Antibody variants against inositol monophosphatase

Target, inositol monophosphatase: MSDKQLLHIVIGGELQAPGSTDFKDLKAVEFVGAYASYEEAKTAWRAKAQSTVDNALMRYFVIHAHRLLNPAND

Starting Fv, with heavy (HC) and light (LC) chains each numbered sequentially: VH: EVQLVQSGAEVKKPGESLKISCKGSGYTFTFYHIGWVRQMPGKGLEWMGIIHTSLLYPRYSPSFQGQVTISADKSITTAYLQWSSLKASDTAMYYCARTTPLVGMDYWGQGTLVTVSS VL: DIVMTQTPLSSPVTLGQPASISCRSSQSEDHFPYVPLYSWLQQRPGQPPRLLIYDTSNRASGVPDRFSGSGAGTDFTLKISRVEAEDVGVYYCMQSIWDVPTFGGGTKVEIK

Structure prediction before any mutation:
Amino acid sequence: MSDKQLLHIVIGGELQAPGSTDFKDLKAVEFVGAYASYEEAKTAWRAKAQSTVDNALMRYFVIHAHRLLNPAND
Amino acid sequence: EVQLVQSGAEVKKPGESLKISCKGSGYTFTFYHIGWVRQMPGKGLEWMGIIHTSLLYPRYSPSFQGQVTISADKSITTAYLQWSSLKASDTAMYYCARTTPLVGMDYWGQGTLVTVSS
Amino acid sequence: DIVMTQTPLSSPVTLGQPASISCRSSQSEDHFPYVPLYSWLQQRPGQPPRLLIYDTSNRASGVPDRFSGSGAGTDFTLKISRVEAEDVGVYYCMQSIWDVPTFGGGTKVEIK
């Protein structure tokens, strides 16, 4: 079992199209928060997805950010 | 009460066209997508595709791309599955289901049995 | 491509006894940045599928509390604490990523 930190980040915004990985406006991307576990991040993700269910282009993501702090993974 | 009501059973010959329907009621139609699922006799469930009902933007499983057309009419809260030329291998039960990223497929239509035989 | 593997293929059970159905996704738990959702469907003989459990452990409306779901990572379980005659049917696990579901092959629950 690993003792490493598992940092998760939740972001979201309107996509260019359903299924796209491109946001309509990068400056409008919402930073929801940073979380110490996947379960906490998923809870935040669900709350945001629920509040925006009426917008078919709105999409939230859980980013496994712990590896991004390591320069070798850049 | 959320309901998805599909059109009735069809008996067709190979080469004929067919358009079956799925009418949603009891909810805001454009807030949810409609997916189509095939179940061949005695077999499991196969996802065929989905339509984003607000944008009328269909997406297809690779196995069904080019084989069927998925569409919708927002004004009558109805989604459609359509073949231009049926094959005997299209004999199956076809379901529509309401779906969201939050829950997946939460409400299902009663199914439309399509029988294609010579 | 994602494969959802269900075991067992068939589960004959005595009335009033428990049943347990397992599902495994071939996808790594690091399928990021997407949030996979796991659900269980019930299909009684001659009926359409019905949602039983969504997001791993939440019972859908009207589903009796004898049905429970659990799981973590890529391994998921549906349990029926006391099988009743109305529980006969085929149970499917389902993974949804983005807007694309992947179904397991199904498990037939029947009374022996």
């Amino acid at each position: 079992m690993s003792d490493k930190q598992l940092l998760h980040i939740v972001i979201g915004g309107e996509l260019q199209a359903p299924g796209s990985t491109d946001f309509k406006d990068l400056k409008a991307v919402e930073f929801v928060g940073a979380y110490a576990s996947y379960e906490e991040a998923k809870t935040a993700w669900r709350a945001k997805a629920q509040s925006t269910v009426d917008n078919a282009l709105m999409r939230y993501f859980v980013i496994h950010a712990h590896r991004l702090l390591n320069p070798a993974n850049d | 009460e959320v309901q998805l009501v599909q059109s009735g059973a069809e008996v067709k010959k190979p080469g004929e066209s067919l358009k079956i329907s799925c009418k949603g009621s009891g909810y805001t139609f454009t807030f949810y997508h409609i997916g189509w699922v095939r179940q061949m006799p005695g077999k499991g469930l196969e996802w065929m595709g989905i339509i984003h009902t607000s944008l009328l933007y269909p997406r297809y499983s690779p196995s069904f791309q080019g084989q069927v057309t998925i569409s919708a009419d927002k004004s009558i809260t109805t989604a459609y599955l359509q073949w231009s030329s049926l094959k005997a291998s299209d004999t199956a039960m076809y379901y529509c289901a309401r779906t969201t990223p939050l829950v997946g497929m939460d409400y299902w239509g009663q199914g439309t049995l399509v029988t294609v035989s010579s | 491509d994602i494969v959802m593997t269900q075991t067992p293929l068939s589960s004959p059970v005595t009335l009033g006894q428990p049943a347990s159905i397992s599902c495994r996704s071939s996808q790594s738990e690091d399928h990021f940045p997407y949030v996979p959702l796991y659900s269980w469907l019930q299909q009684r003989p001659g009926q359409p599928p019905r949602l039983l459990i969504y997001d791993t452990s939440n019972r859908a409306s009207g589903v009796p509390d004898r049905f429970s779901g659990s799981g973590a990572g890529t391994d998921f379980t549906l349990k029926i604490s006391r099988v009743e005659a109305e529980d006969v049917g085929v149970y499917y696990c389902m993974q949804s990523i983005w807007d694309v579901p992947t179904f397991g092959g199904g498990t037939k629950v029947e009374i022996k």

All structures and binding changes described here are computational predictions, not experimental observations.

1. The first variant is LC P33→S + LC L37→F. In the starting design, our initial reference, LC P33 rests on target F61 and forms a backbone-to-backbone hydrogen bond with target V62, while LC L37 meets target W45. Set against the reference, the variant's predicted affinity comes out behind. No reliable bound structure emerges, so contacts cannot explain the loss.

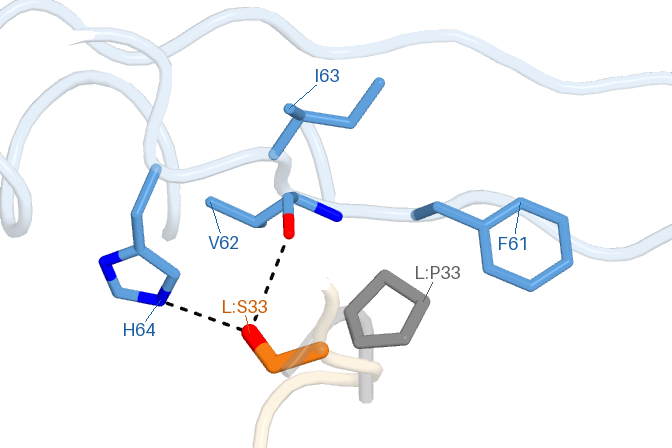
LC P33→S near target F61 and V62, with the old side chain gray, the new one orange and target residues blue. Dashes in these pictures mark polar contacts in a single prediction; the text counts only contacts that most of the models share.

2. HC L55→Y + LC L37→F replaces two leucines, the first touching target P18 and L57, the second target W45. Judged against the reference, the pair confers diminished predicted binding. The placement is again uncertain. Both variants so far share LC L37→F, which makes it suspect without proving it responsible.

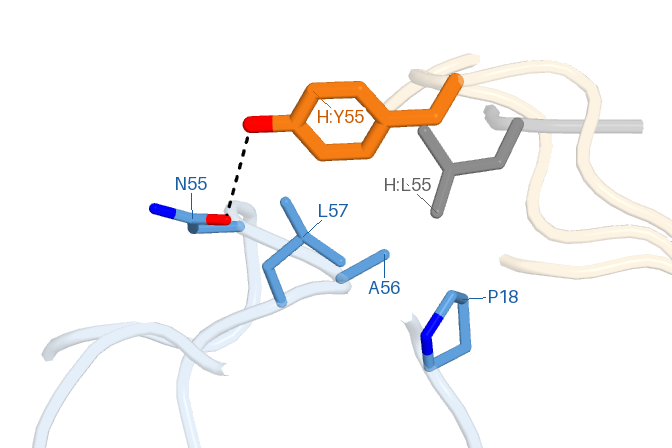
HC L55→Y near target P18, A56 and L57.

3. In HC R59→Y + LC W98→F, the old arginine grazes target G19 and the tryptophan lies against target L15 and F61. This variant versus the reference: equivalent, as modelled. The tyrosine finds no lasting contact, while the phenylalanine meets target R59 and F61, so a smaller ring may suffice there. Neither replacement is kept.

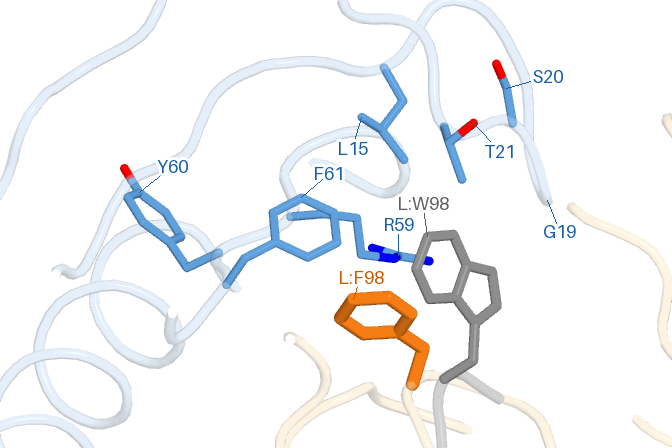
LC W98→F near target L15, R59 and F61.

4. HC Y57→F + LC F32→Y removes a hydroxyl from a ring resting on target P18 and adds one to a ring skimming target V62 and H64. The variant's computed affinity falls behind that of the reference. Without a dependable model of the complex, the cause remains open.

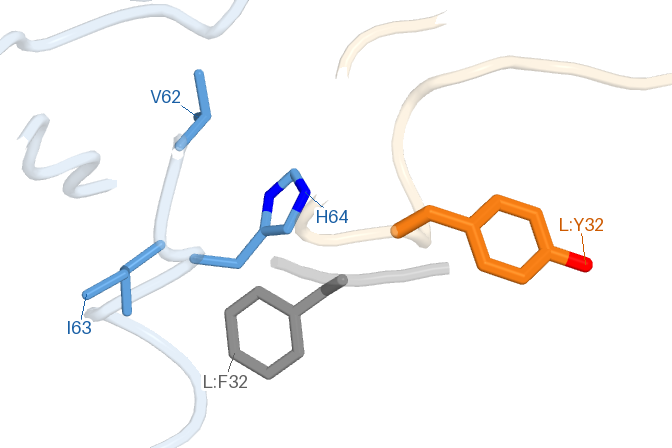
LC F32→Y near target V62, I63 and H64.

5. HC H52→Y replaces a CDR-H2 histidine that sits against target P18. Judged against the reference, it confers greatly improved predicted binding. The tyrosine keeps that contact, and its larger ring may cover the nonpolar proline better. Elsewhere, LC E29 gains contact with target Y38 and a backbone hydrogen bond to target H64, and LC W98 reaches target T21, suggesting that the whole Fv settles more snugly. This variant becomes the reference.

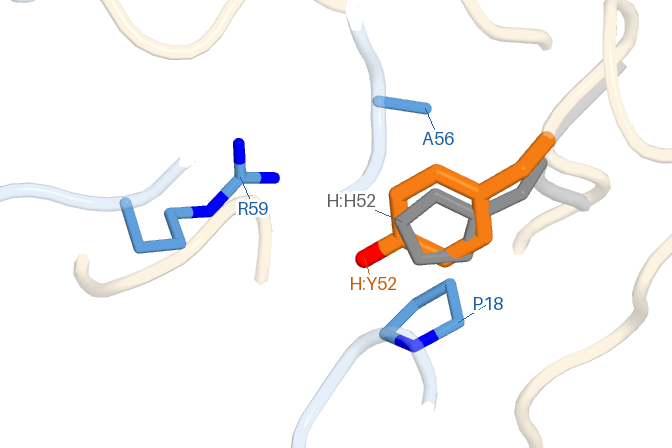
HC H52→Y near target P18, A56 and R59.

6. HC Y52→L + HC Y57→A replaces two tyrosines on target P18, the second also touching target A17. This variant versus the reference: predicted to be much weaker. The leucine still meets the proline, but the alanine has no stable contact, and backbone hydrogen bonds from LC E29, D30 and F32 to target H64 and R67 disappear. Aromatic packing in CDR-H2 may help hold the light chain in place, though the two replacements' effects cannot be separated.

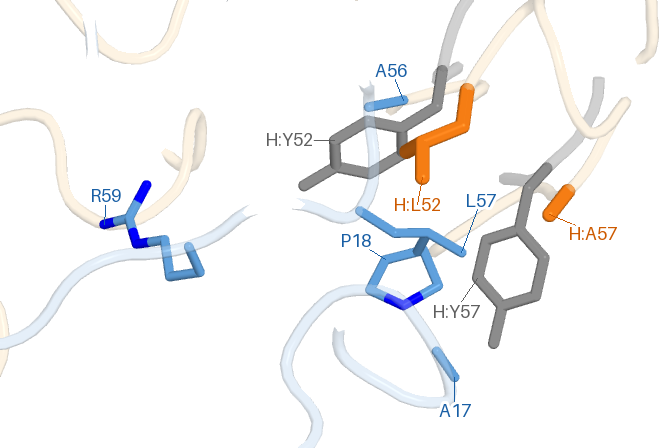
HC Y52→L + HC Y57→A near target A17, P18 and A56.

7. HC H33→A + LC P36→R changes two marginal contacts, the histidine's with target A56 and the proline's with target Y38 and K42. Set against the reference, the modelled affinity comes out even. The alanine makes no persistent contact, the arginine only brushes target K42, and HC Y52 now reaches target A56. Both positions appear peripheral, and the reference stands.

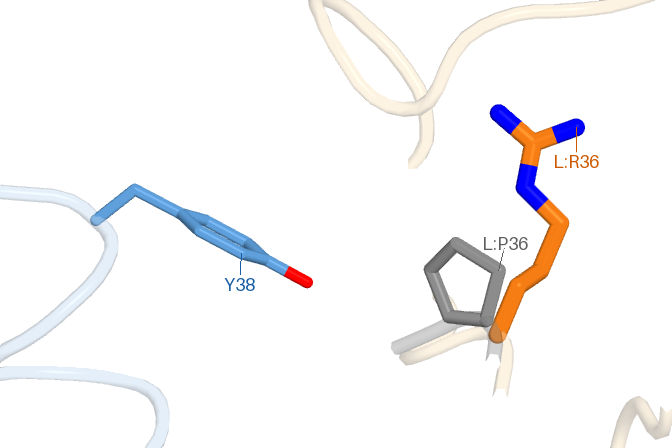
LC P36→R near target Y38.

8. HC Y57→R alone replaces the ring lying on target A17 and P18. Judged against the reference, it confers sharply diminished binding in the prediction. The arginine merely skims target Q16, A17 and P18. LC E29 loses its hold on target Y38 and H64, and LC D30 its backbone hydrogen bond to target R67. A flexible, charged side chain is probably a poor substitute for a flat face against this target loop.

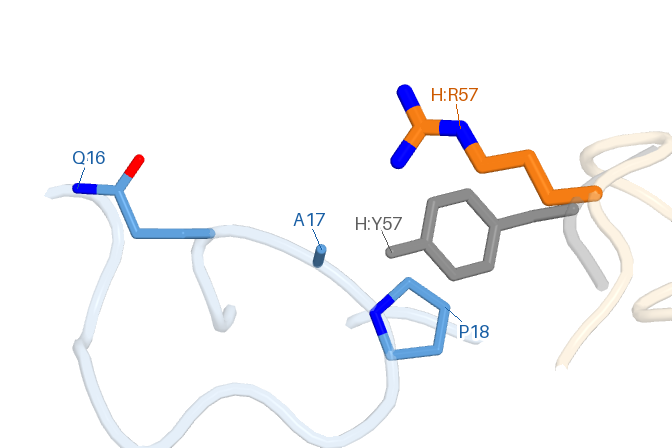
HC Y57→R near target Q16, A17 and P18.

9. LC E29→L + LC V35→G alters CDR-L1, where the glutamate touches target Y38 and makes a backbone hydrogen bond to target H64, and the valine nestles among target K42, W45 and V62. This variant versus the reference: much weaker, as computed. It yields no trustworthy bound arrangement. Glycine would remove the valine's packing and might loosen the loop, but either replacement could be responsible.

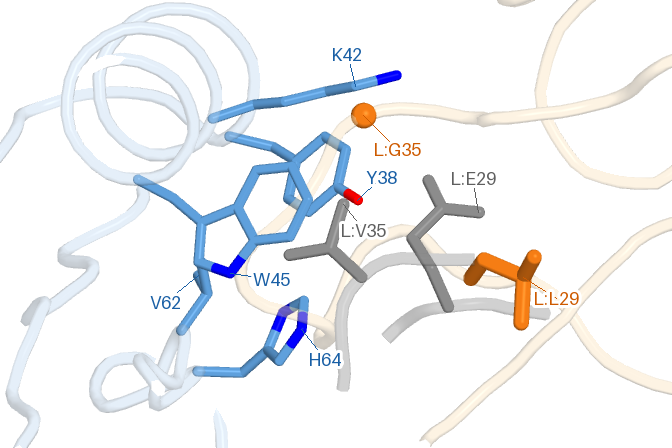
LC E29→L + LC V35→G laid onto the earlier design's pose, near target Y38, K42, W45, V62 and H64.

10. In HC F31→R + LC H31→D, the old phenylalanine lies against target D54 and the histidine just reaches target R67. The variant's predicted affinity comes out ahead of the reference. Each new residue forms a salt bridge with that same neighbor, so charge pairing is a plausible reason. HC P101 also gains contact with target V53, while LC D30 gives up its salt bridge to target R67 and LC W98 leaves target T21. Both replacements enter the reference.

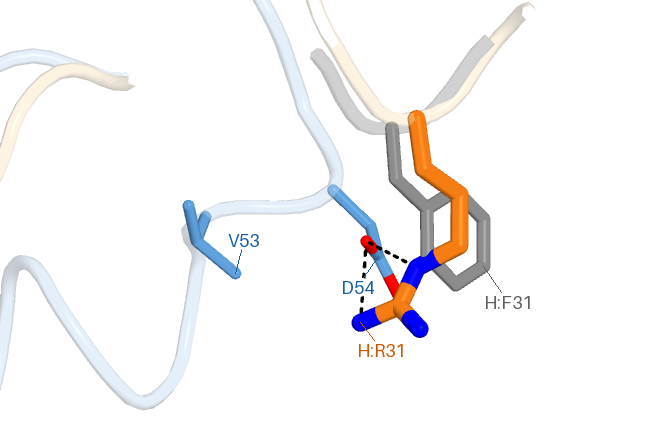
HC F31→R near target V53 and D54.

11. HC R31→I replaces the arginine just paired with target D54. Judged against the reference, it confers essentially no change in expected binding. The isoleucine only grazes target V53 and D54, so this salt bridge seems dispensable. That hints, without establishing it, that LC D31 supplied the preceding gain. The reference keeps its arginine.

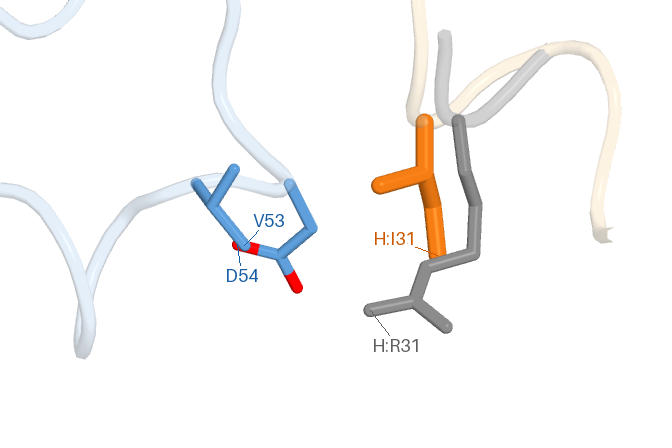
HC R31→I near target V53 and D54.

12. HC Y57→W + HC P101→V changes the ring on target A17 and P18 and the CDR-H3 proline on target V53. This variant versus the reference: about equivalent in predicted affinity. The tryptophan preserves the tyrosine's contacts, consistent with a preference for a broad aromatic face, while the valine lightly touches target W45 and A49. Neither is carried forward.

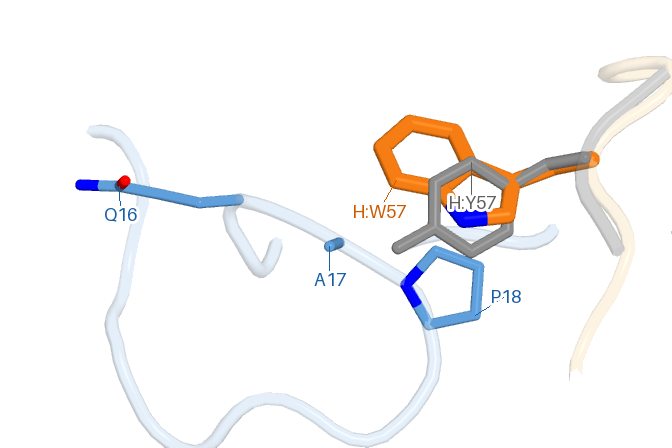
HC Y57→W near target Q16, A17 and P18.

13. In HC R59→N + LC V35→L, the arginine by now rests on target P18 and G19, and the valine on target K42, W45 and V62. Set against the reference, the computed affinity comes out far behind. The asparagine has no steady partner, whereas the leucine keeps the valine's neighbors and adds target Y38. HC Y52 and L102 gain target A56 and R46, respectively, but HC Y57 loses target A17, HC P101 loses target V53, and LC D30 loses its backbone bond to target R67. Extra bulk in CDR-L1, lost support in CDR-H2, or both may shift the Fv.

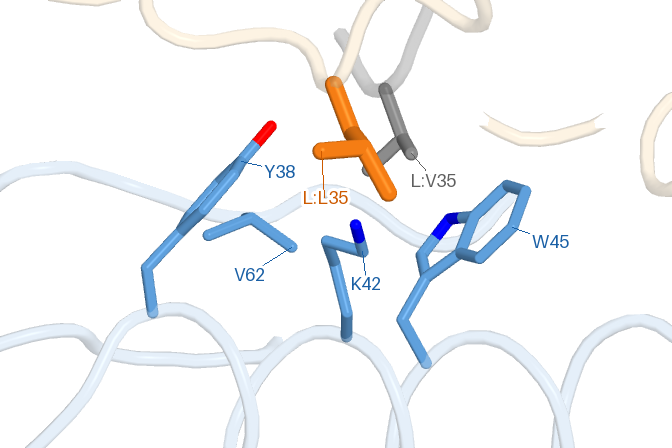
LC V35→L near target Y38, K42, W45 and V62.

14. LC F32→T + LC W98→D replaces a phenylalanine with a backbone hydrogen bond to target H64 and a CDR-L3 tryptophan now leaning on target R59. Judged against the reference, the pair confers improved modelled binding. The threonine retains the backbone bond and the aspartate forms a salt bridge with target R59, although HC R59 slips off target P18. The new charge pair may explain the gain, but neither replacement is tested alone. This variant becomes the reference.

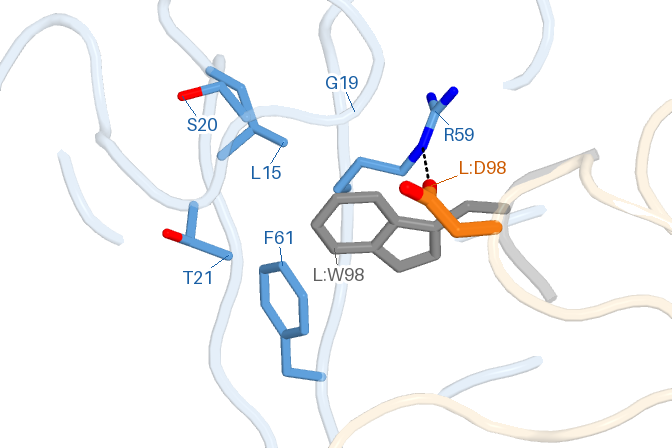
LC W98→D near target T21, R59 and F61.

15. HC L102→I changes the CDR-H3 leucine lying along a target helix at W45, R46, A49 and Q50. This variant versus the reference: predicted to be about equivalent. The isoleucine keeps only target A49 and Q50, suggesting some tolerance for a differently branched hydrophobic side chain. Leucine stays.

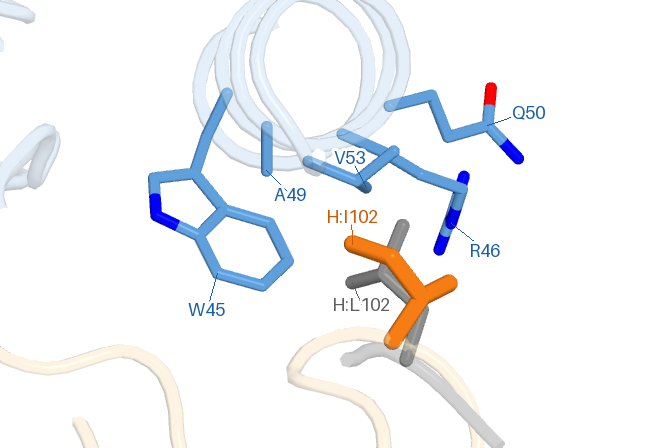
HC L102→I near target W45, R46, A49 and Q50.

16. HC L102→D + LC D98→R replaces that same helix-facing leucine and the aspartate paired with target R59. Set against the reference, the expected affinity comes out behind. HC D102 touches target W45, forms a salt bridge and a backbone hydrogen bond with target R46, and hydrogen-bonds to target Q50. LC R98 bonds to the backbone of target G19 in place of the former salt bridge. HC R59 regains target P18, while HC P101 loses target V53. The cost of stripping water from the new aspartate, or repulsion between LC R98 and target R59, may outweigh the added bonds.

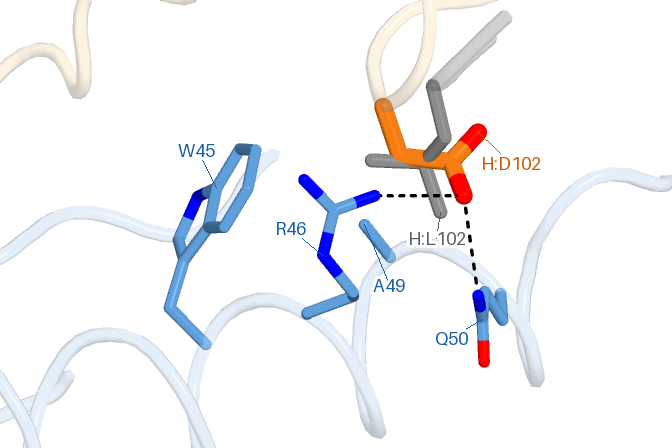
HC L102→D near target W45, R46, A49 and Q50.

The best design overall is variant 14, which carries HC F31→R + HC H52→Y + LC H31→D + LC F32→T + LC W98→D. Its interface is modelled with confidence, and it is predicted to bind far better than the starting design.

Its sequence: VH: EVQLVQSGAEVKKPGESLKISCKGSGYTFTRYHIGWVRQMPGKGLEWMGIIYTSLLYPRYSPSFQGQVTISADKSITTAYLQWSSLKASDTAMYYCARTTPLVGMDYWGQGTLVTVSS VL: DIVMTQTPLSSPVTLGQPASISCRSSQSEDDTPYVPLYSWLQQRPGQPPRLLIYDTSNRASGVPDRFSGSGAGTDFTLKISRVEAEDVGVYYCMQSIDDVPTFGGGTKVEIK

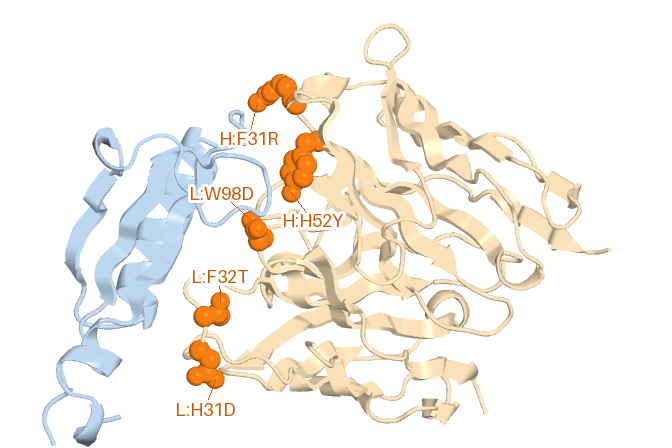
The whole final complex, with the target pale blue, the binder pale orange and side chains that differ from the start as orange spheres.

For this target, the predictions favor aromatic faces against the loop at target A17 and P18. Tyrosine at HC 52 is the only gain traced to a single replacement. HC 57 suits tyrosine and appears to accept tryptophan, with HC L55 and R59 packing nearby. They also favor acidic residues facing the target's arginines: LC D31 opposite target R67, and LC D98 beside LC D99 opposite target R59. Both of these new aspartates arrive with another replacement, so their credit is inferred.

The best model also retains LC D55 against target K42 and R46, aliphatic LC V35, LC L37 and HC L102 around target W45, LC P33 and Y34 on target F61, and CDR-L1 backbone hydrogen bonds to target V62, H64 and R67. HC 31, HC 33, HC 101 and LC 36 seem more forgiving.

The predictions argue most directly against arginine at HC 57. From paired replacements, they also caution against removing the CDR-H2 rings, shortening HC R59, resizing LC V35, enlarging LC L37, charging HC 102 or making LC 98 positive.